# Substitutions in a minibinder designed against VapD

The starting design was an 85-residue minibinder with three helices, and it had no reliably modelled position on its target, virulence-associated protein VapD from Bacillaceae. All structures and binding changes were predicted by computation, and none was confirmed by measurement.

Target sequence: MKKQICWLMMISLFLTLFFYNKWYYPPLPKQLGAVSKREVLNRIQHSEESLVKIEENEDYEFYISHMNQGKAYDDLKEHMKKKGYAFHSQEGAGYFFYKDQQRFIVTSQMWTGKYVIFQIPKDKS

Starting binder: SEEEELEEIFVQMVRRLNAKIEKKLGPKHPKKAERLKKRQFQMAFPFYEIAKKAKDFSFEEKKEFLEEAEEFLEKIFIPEAEKIA

The two are predicted to dock like this:
Amino acid sequence: MKKQICWLMMISLFLTLFFYNKWYYPPLPKQLGAVSKREVLNRIQHSEESLVKIEENEDYEFYISHMNQGKAYDDLKEHMKKKGYAFHSQEGAGYFFYKDQQRFIVTSQMWTGKYVIFQIPKDKS
Amino acid sequence: SEEEELEEIFVQMVRRLNAKIEKKLGPKHPKKAERLKKRQFQMAFPFYEIAKKAKDFSFEEKKEFLEEAEEFLEKIFIPEAEKIA
């Protein structure tokens, strides 16, 4: 009973966040911690790398790429392949990779319409 | 393991939601359908992360939470996201 109310409050919170308009430089996803919008833009605009690491936490590394009509996703697959992960399938914004029979889910999120942010799980179990 | 089962429950949840989007929009609006599938996954994944990290909950409680999340996504999120997709 008490746990069900907690879940419903969490769902309500996500609904509120979903209806935020993000058509210009919106706030970065809150999983990114303290990295500023200006610093992220500076790194990607001045880098020749296709994927630029912008932040990490205990569970994930975050990379940004130019959207470039889907080239970003091919670059993701190459980046993961270099780390030993084989691309398996895609479900919406979820990109599923395997390494040693372990499944890894990379999520993508469009940011500003010009960029995509990838949330790549760390290899720890 | 329970973690692998929870992940599979999440994957099947996403596939069911994608099938509904494809049925409604795929034939006439394929690009809109693809955009909506991406937005649906982006909203769904945080629910899965919450369930995965909820150490104080049983596997059945986590499964029930994802079922409630699926209902929210299907009945509230996807219809509203469709209007702005």
């Amino acid at each position: 009973m008490k746990k069900q109310i907690c879940w419903l409050m969490m769902i309500s919170l996500f609904l509120t966040l979903f209806f935020y308009n993000k058509w210009y430089y919106p706030p970065l996803p809150k999983q990114l911690g303290a990295v500023s919008k200006r610093e992220v833009l500076n790194r990607i605009q001045h880098s020749e790398e296709s994927l630029v690491k912008i932040e990490e936490n205990e569970d994930y590394e975050f990379y940004i790429s130019h959207m470039n009509q889907g080239k970003a996703y091919d670059d993701l697959k190459e980046h993961m392949k270099k780390k030993g992960y084989a691309f398996h399938s895609q479900e919406g914004a979820g990109y599923f990779f395997y390494k040693d029979q372990q499944r890894f889910i990379v999520t993508s999120q469009m940011w500003t319409g010009k960029y995509v942010i990838f949330q790549i799980p760390k290899d720890k179990s | 393991s329970e973690e692998e089962e929870l992940e599979e429950i999440f994957v099947q949840m996403v596939r069911r939601l994608n099938a509904k989007i494809e049925k409604k929009l795929g034939p006439k609006h394929p690009k809109k359908a693809e955009r909506l599938k991406k937005r649906q996954f982006q909203m769904a994944f945080p629910f899965y992360e919450i369930a995965k990290k909820a150490k104080d909950f049983s596997f059945e409680e986590k499964k029930e939470f994802l079922e409630e999340a699926e209902e929210f996504l299907e009945k509230i999120f996807i219809p509203e996201a469709e209007k702005i997709a």

Each mutant was built from and compared with the current lead, initially the starting design. All substitutions were in the binder.

## Q42F and P46E

Q42 and P46, in helix 2, had no assignable partners. In our computational screen, the pair was predicted to leave binding about unchanged and was dropped. F42 lay against target A93 and Q109, without evident benefit, while E46 made no lasting contact.

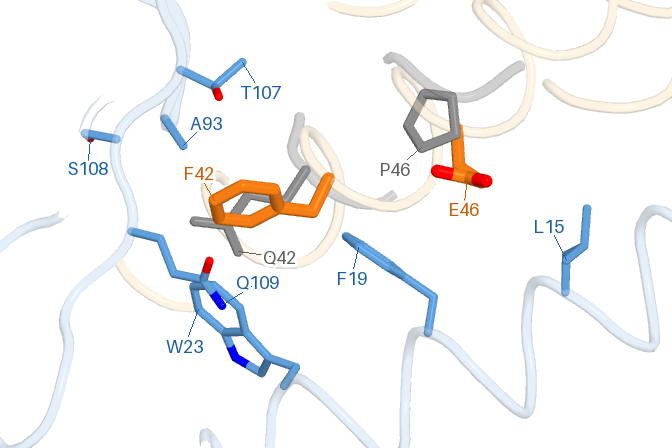
Q42F and P46E near target A93 and Q109, with old side chains gray, new ones orange and target residues blue. Throughout, dashed lines are the polar contacts of just the one model drawn; the text follows the consensus of the predictions, so the two can differ.

## E64D and F65E

These neighbors in helix 3 also lacked defined contacts. The mutant's predicted affinity came out roughly even with the current lead, which was retained. Neither acidic replacement engaged the target steadily.

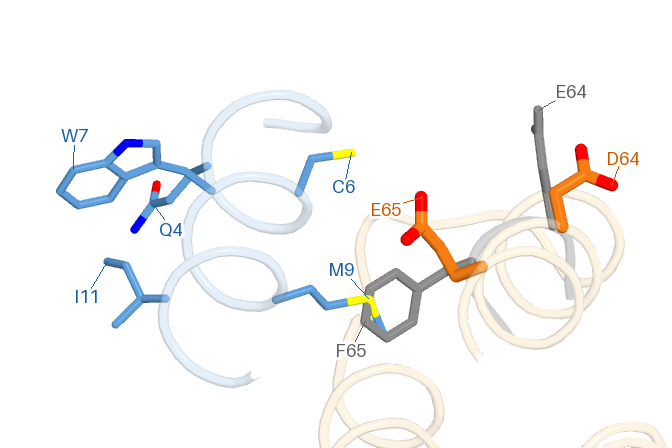
E64D and F65E with target W7, M9 and I11.

## D56E and F77W

Neither D56, in a loop, nor F77, in helix 3, had a known partner. Predicted affinity was neither appreciably gained nor lost, and both substitutions were set aside. The larger side chains found no consistent contact.

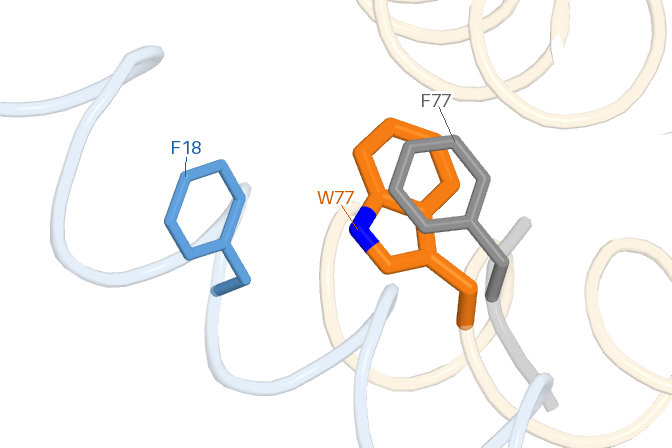
F77W with target F18.

## E49Q

This substitution removed a charge from helix 2, where the contacts of E49 were undefined. Its predicted effect on binding was about neutral, and it was not kept. The binder's placement remained uncertain.

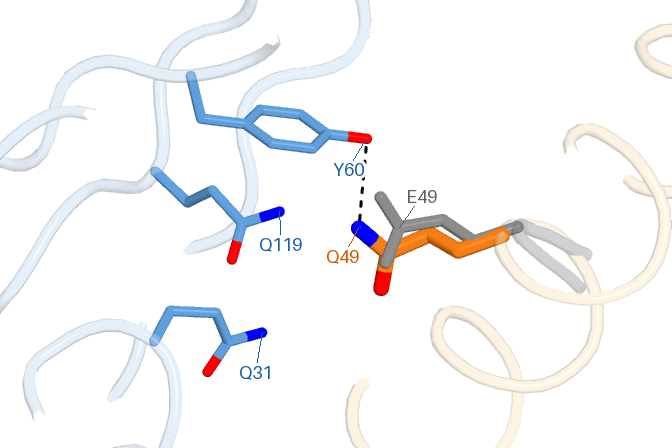
E49Q with target Q31, Y60 and Q119.

## A81E

A81, late in helix 3, had no identified partner. A glutamate there was predicted to leave binding much the same, so the starting design remained the current lead. E81 formed no stable interaction with the target.

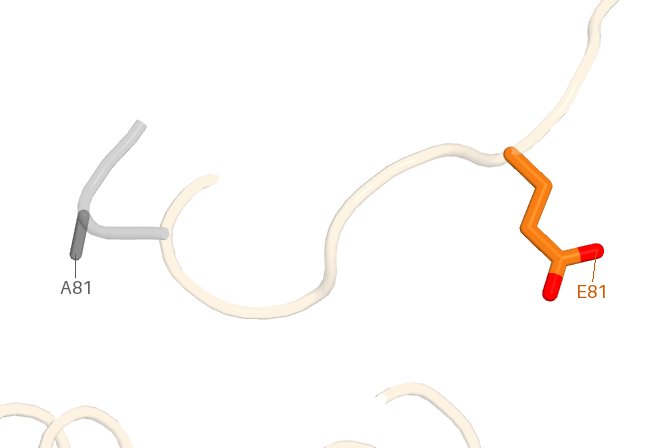
A81E, with the old binder overlaid on the new pose and no target residue close enough to draw.

## F41W and E68R

F41 in helix 2 and E68 in helix 3 likewise had no established contacts. The mutant came out far ahead in predicted affinity and became the current lead.

W41 packed against target E91, A93, G94, F96 and I105 and hydrogen-bonded to T107, whereas R68 had no steady partner. Tryptophan offers a broader ring than phenylalanine and an NH donor, which plausibly suited a patch of small and hydrophobic residues beside a hydroxyl. W41 was thus the likelier contributor, although it was not tested alone.

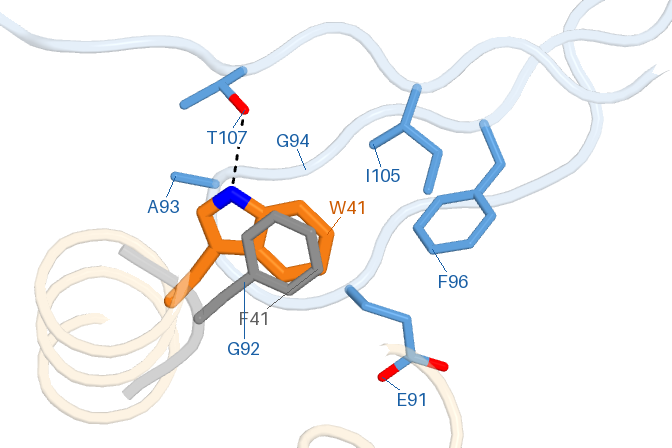
F41W with target E91, G92, A93, G94, F96, I105 and T107.

## K37E and F57M

K37 in helix 2 grazed target G92 and A93, and the loop residue F57 had no regular contact. Much predicted affinity was lost, and the mutant was discarded. It no longer had a dependable pose. A new negative charge near target E91 may have been repelled, or F57 may have supported the binder's fold.

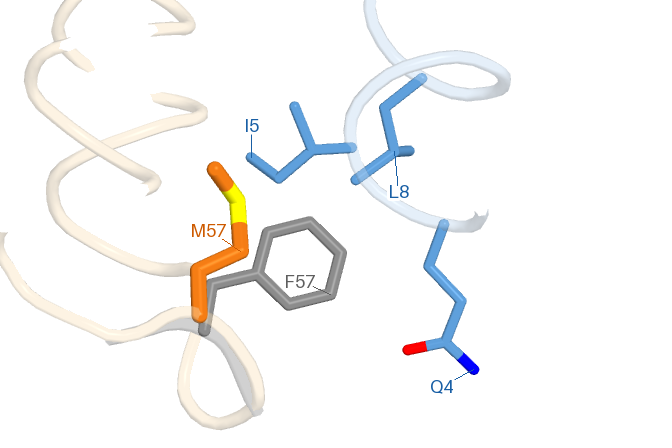
F57M, overlaid on the earlier design's pose, with target Q4, I5 and L8.

## N18Y and R39K

N18 in helix 1 hydrogen-bonded to target E91, while R39 in helix 2 brushed target W23. The predicted effect on binding was negative, and neither substitution was retained.

Y18 packed against target E91 and G92 and hydrogen-bonded to their backbone, K39 lost the contact with W23, and the binder shifted. The bulky ring may have displaced a better arrangement, although R39K could also have contributed.

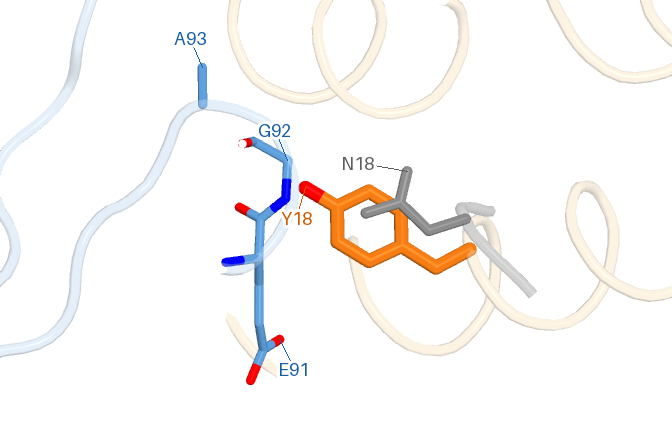
N18Y with target E91, G92 and A93.

## F65A

F65 in helix 3 had no persistent target contact in the current lead. Trimming it to alanine was predicted to leave binding essentially unchanged, and F65 stayed. The pose moved, but A65 also lacked a partner, suggesting that the ring contributed little.

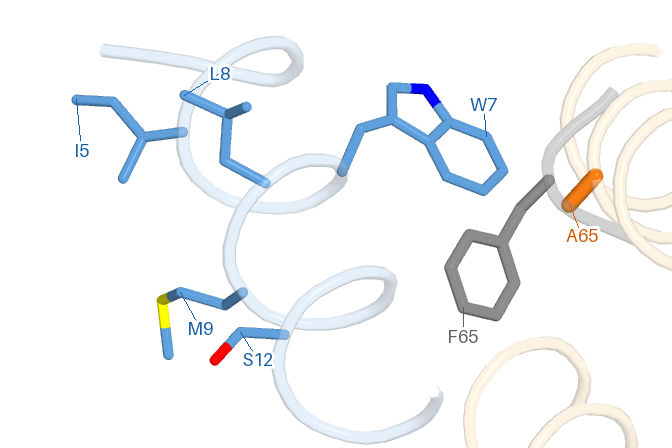
F65A with target W7, L8 and M9.

## Q42R and R68E

Q42 rested on target A93 and hydrogen-bonded to the backbone of S108. R68, here reverted to glutamate, had no steady contact. Predicted affinity came out about level, and the current lead was kept.

R42 preserved both interactions and added packing on target Q109, while E68 remained unengaged. Either long polar side chain apparently served at position 42. Tolerance of the reversion also pointed to W41 as the source of the earlier gain.

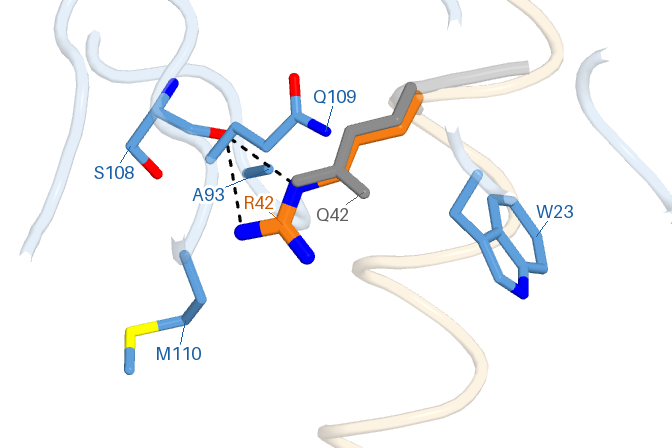
Q42R with target A93, S108 and Q109.

## F45I and F77L

F45 in helix 2 lightly touched target Y60, T107 and Q119, while F77 had no lasting partner. Predicted affinity was lost with this pair, which was dropped. I45 kept only a marginal contact with T107, and L77 made none. The shorter, branched isoleucine probably could not reach Y60, though an effect of F77L on the fold was not excluded.

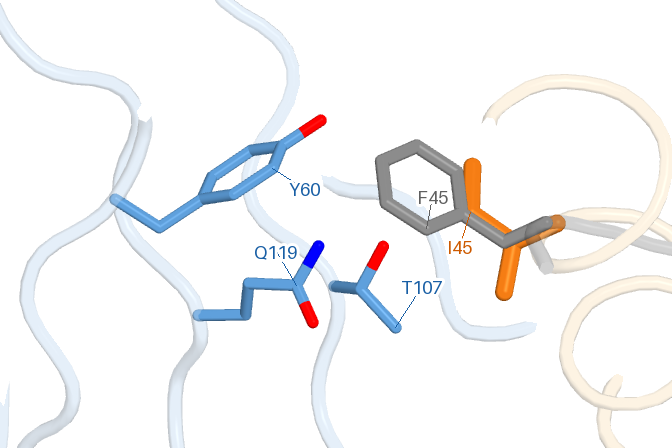
F45I with target Y60, T107 and Q119.

## W41N and F77V

W41 covered the target patch around G94, F96 and I105 and bonded to T107, while F77 made no steady contact. The predicted effect was strongly negative, and the mutant was rejected. No reliable pose remained. Asparagine can donate a hydrogen bond but lacks a broad nonpolar face, a likely explanation, although the smaller V77 may also have loosened the binder's core.

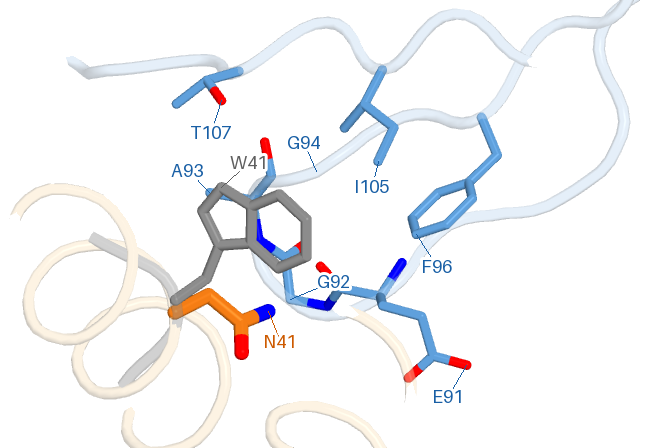
W41N, overlaid on the earlier design's pose, with target G94, F96, I105 and T107.

## F47L

F47 in helix 2 had no consistent target partner. Leucine was predicted to strengthen binding, and this mutant became the current lead. The binder shifted, and L47 packed against target F14. The smaller hydrophobic side chain may have helped through that contact or by letting the helices settle differently.

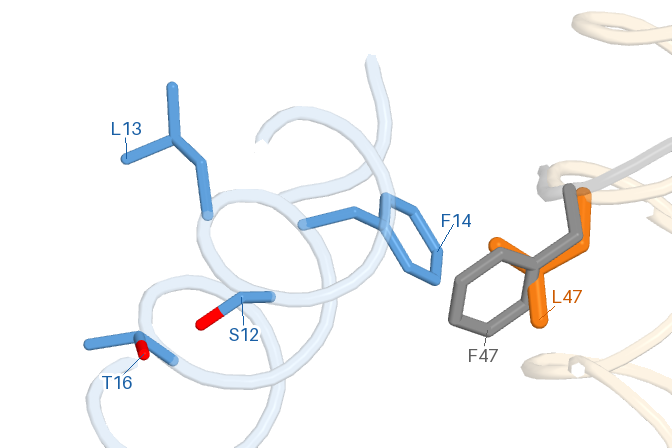
F47L with target S12, L13, F14 and T16.

## R15K and F65K

R15 in helix 1 packed against target E91 and formed a salt bridge with it. F65 by now rested on target W7 and I11. The mutant came out ahead in predicted affinity, and both substitutions were carried forward.

K15 kept the packing without the salt bridge, and K65 had no steady partner. The pose shifted again, separating binder L47 from target F14. These lost contacts did not explain the gain, and neither substitution could be credited individually.

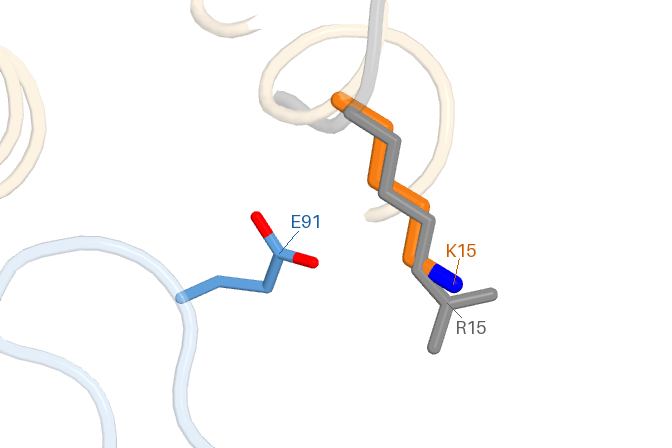
R15K with target E91.

## V11W and K65F

V11 in helix 1 packed on target F96, and K65 was unengaged. A large loss of affinity was predicted, so the current lead stood.

W11 spread over target S89, Q90, E91, G94, F96 and I105, and F65 regained target W7 and I11. In the shifted pose, binder F10, V14 and M43 contacted target I105, E91 and F14, respectively, but W41 lost E91 and F96. The two tryptophans appeared to compete for one patch.

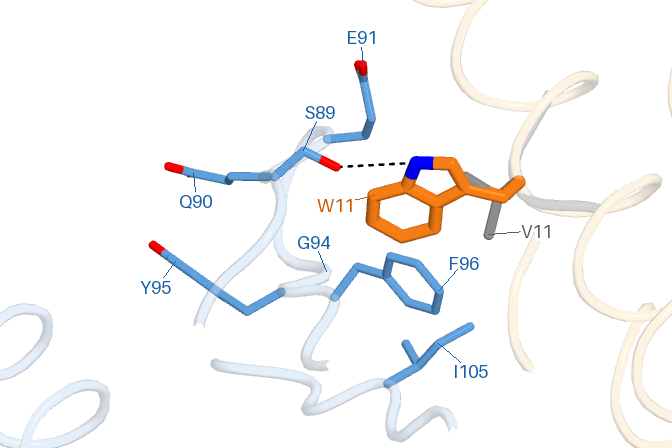
V11W, with the old binder overlaid on the new pose, beside target Q90, E91, F96 and I105.

## V11W

Here V11, the binder's contact with target F96, was replaced alone. The predicted effect was again strongly negative, and valine was retained.

W11 covered target S89, Q90, E91, F96 and I105. The binder moved and gained a backbone hydrogen bond between its E4 and target R103, but W41 again lost E91 and F96. V11W therefore sufficed for a large predicted loss, probably by crowding W41 out of position.

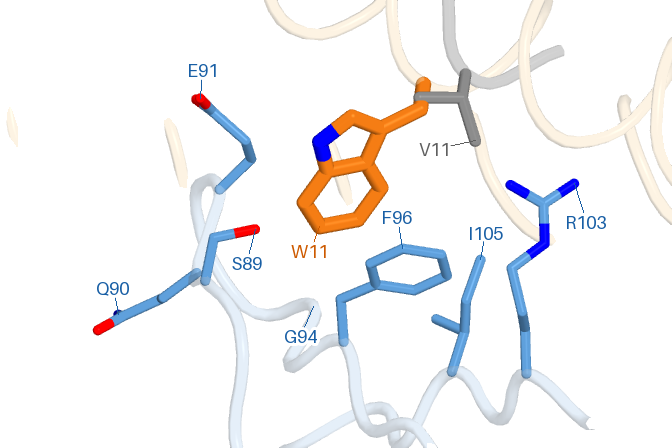
V11W with target S89, Q90, E91, F96 and I105.

## The final design and the target's preferences

The best design carried R15K, F41W, F47L, F65K and E68R. It was predicted to bind far better than the starting design, with a confidently modelled interface.

Final binder: SEEEELEEIFVQMVKRLNAKIEKKLGPKHPKKAERLKKRQWQMAFPLYEIAKKAKDFSFEEKKEKLERAEEFLEKIFIPEAEKIA

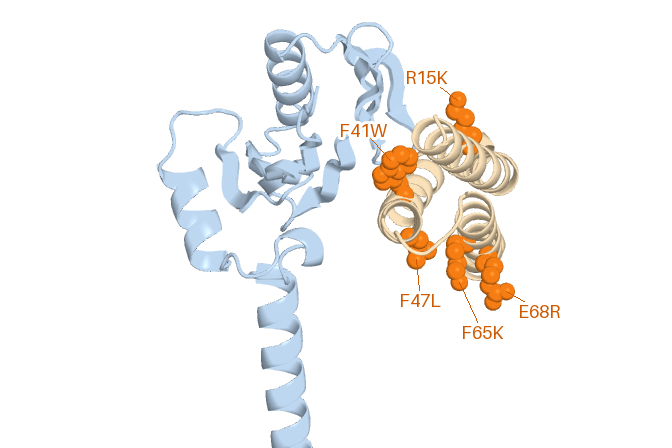
The final complex, with the target pale blue, the binder pale orange and the substituted side chains as orange spheres.

The predictions favored an interface carried by helices 1 and 2 and centered on tryptophan at binder position 41, covering target E91 through G94, F96 and I105 and hydrogen-bonding to T107. Beside it, they favored a compact valine at 11 against target F96 and, less certainly, an aromatic ring at 45 against target Y60.

Polar binder residues surrounded this center. K15 and N18 met target E91, K38 lay on G92 and A93, and glutamine or arginine at 42 bonded to the S108 backbone. Binder E7 and E8 formed salt bridges with target R103, E49 hydrogen-bonded to Y60, and K53 paired with D59, though these contacts were not tested individually in the final pose. Leucine was favored at 47 despite having no final contact, and helix 3 needed none.

The predictions argued most clearly against a second tryptophan at position 11. From paired substitutions, they also cautioned against a small polar residue at 41, a branched one at 45, a bulky ring at 18 and a negative charge at 37. Added contacts were not favored when they came at the expense of W41's packing.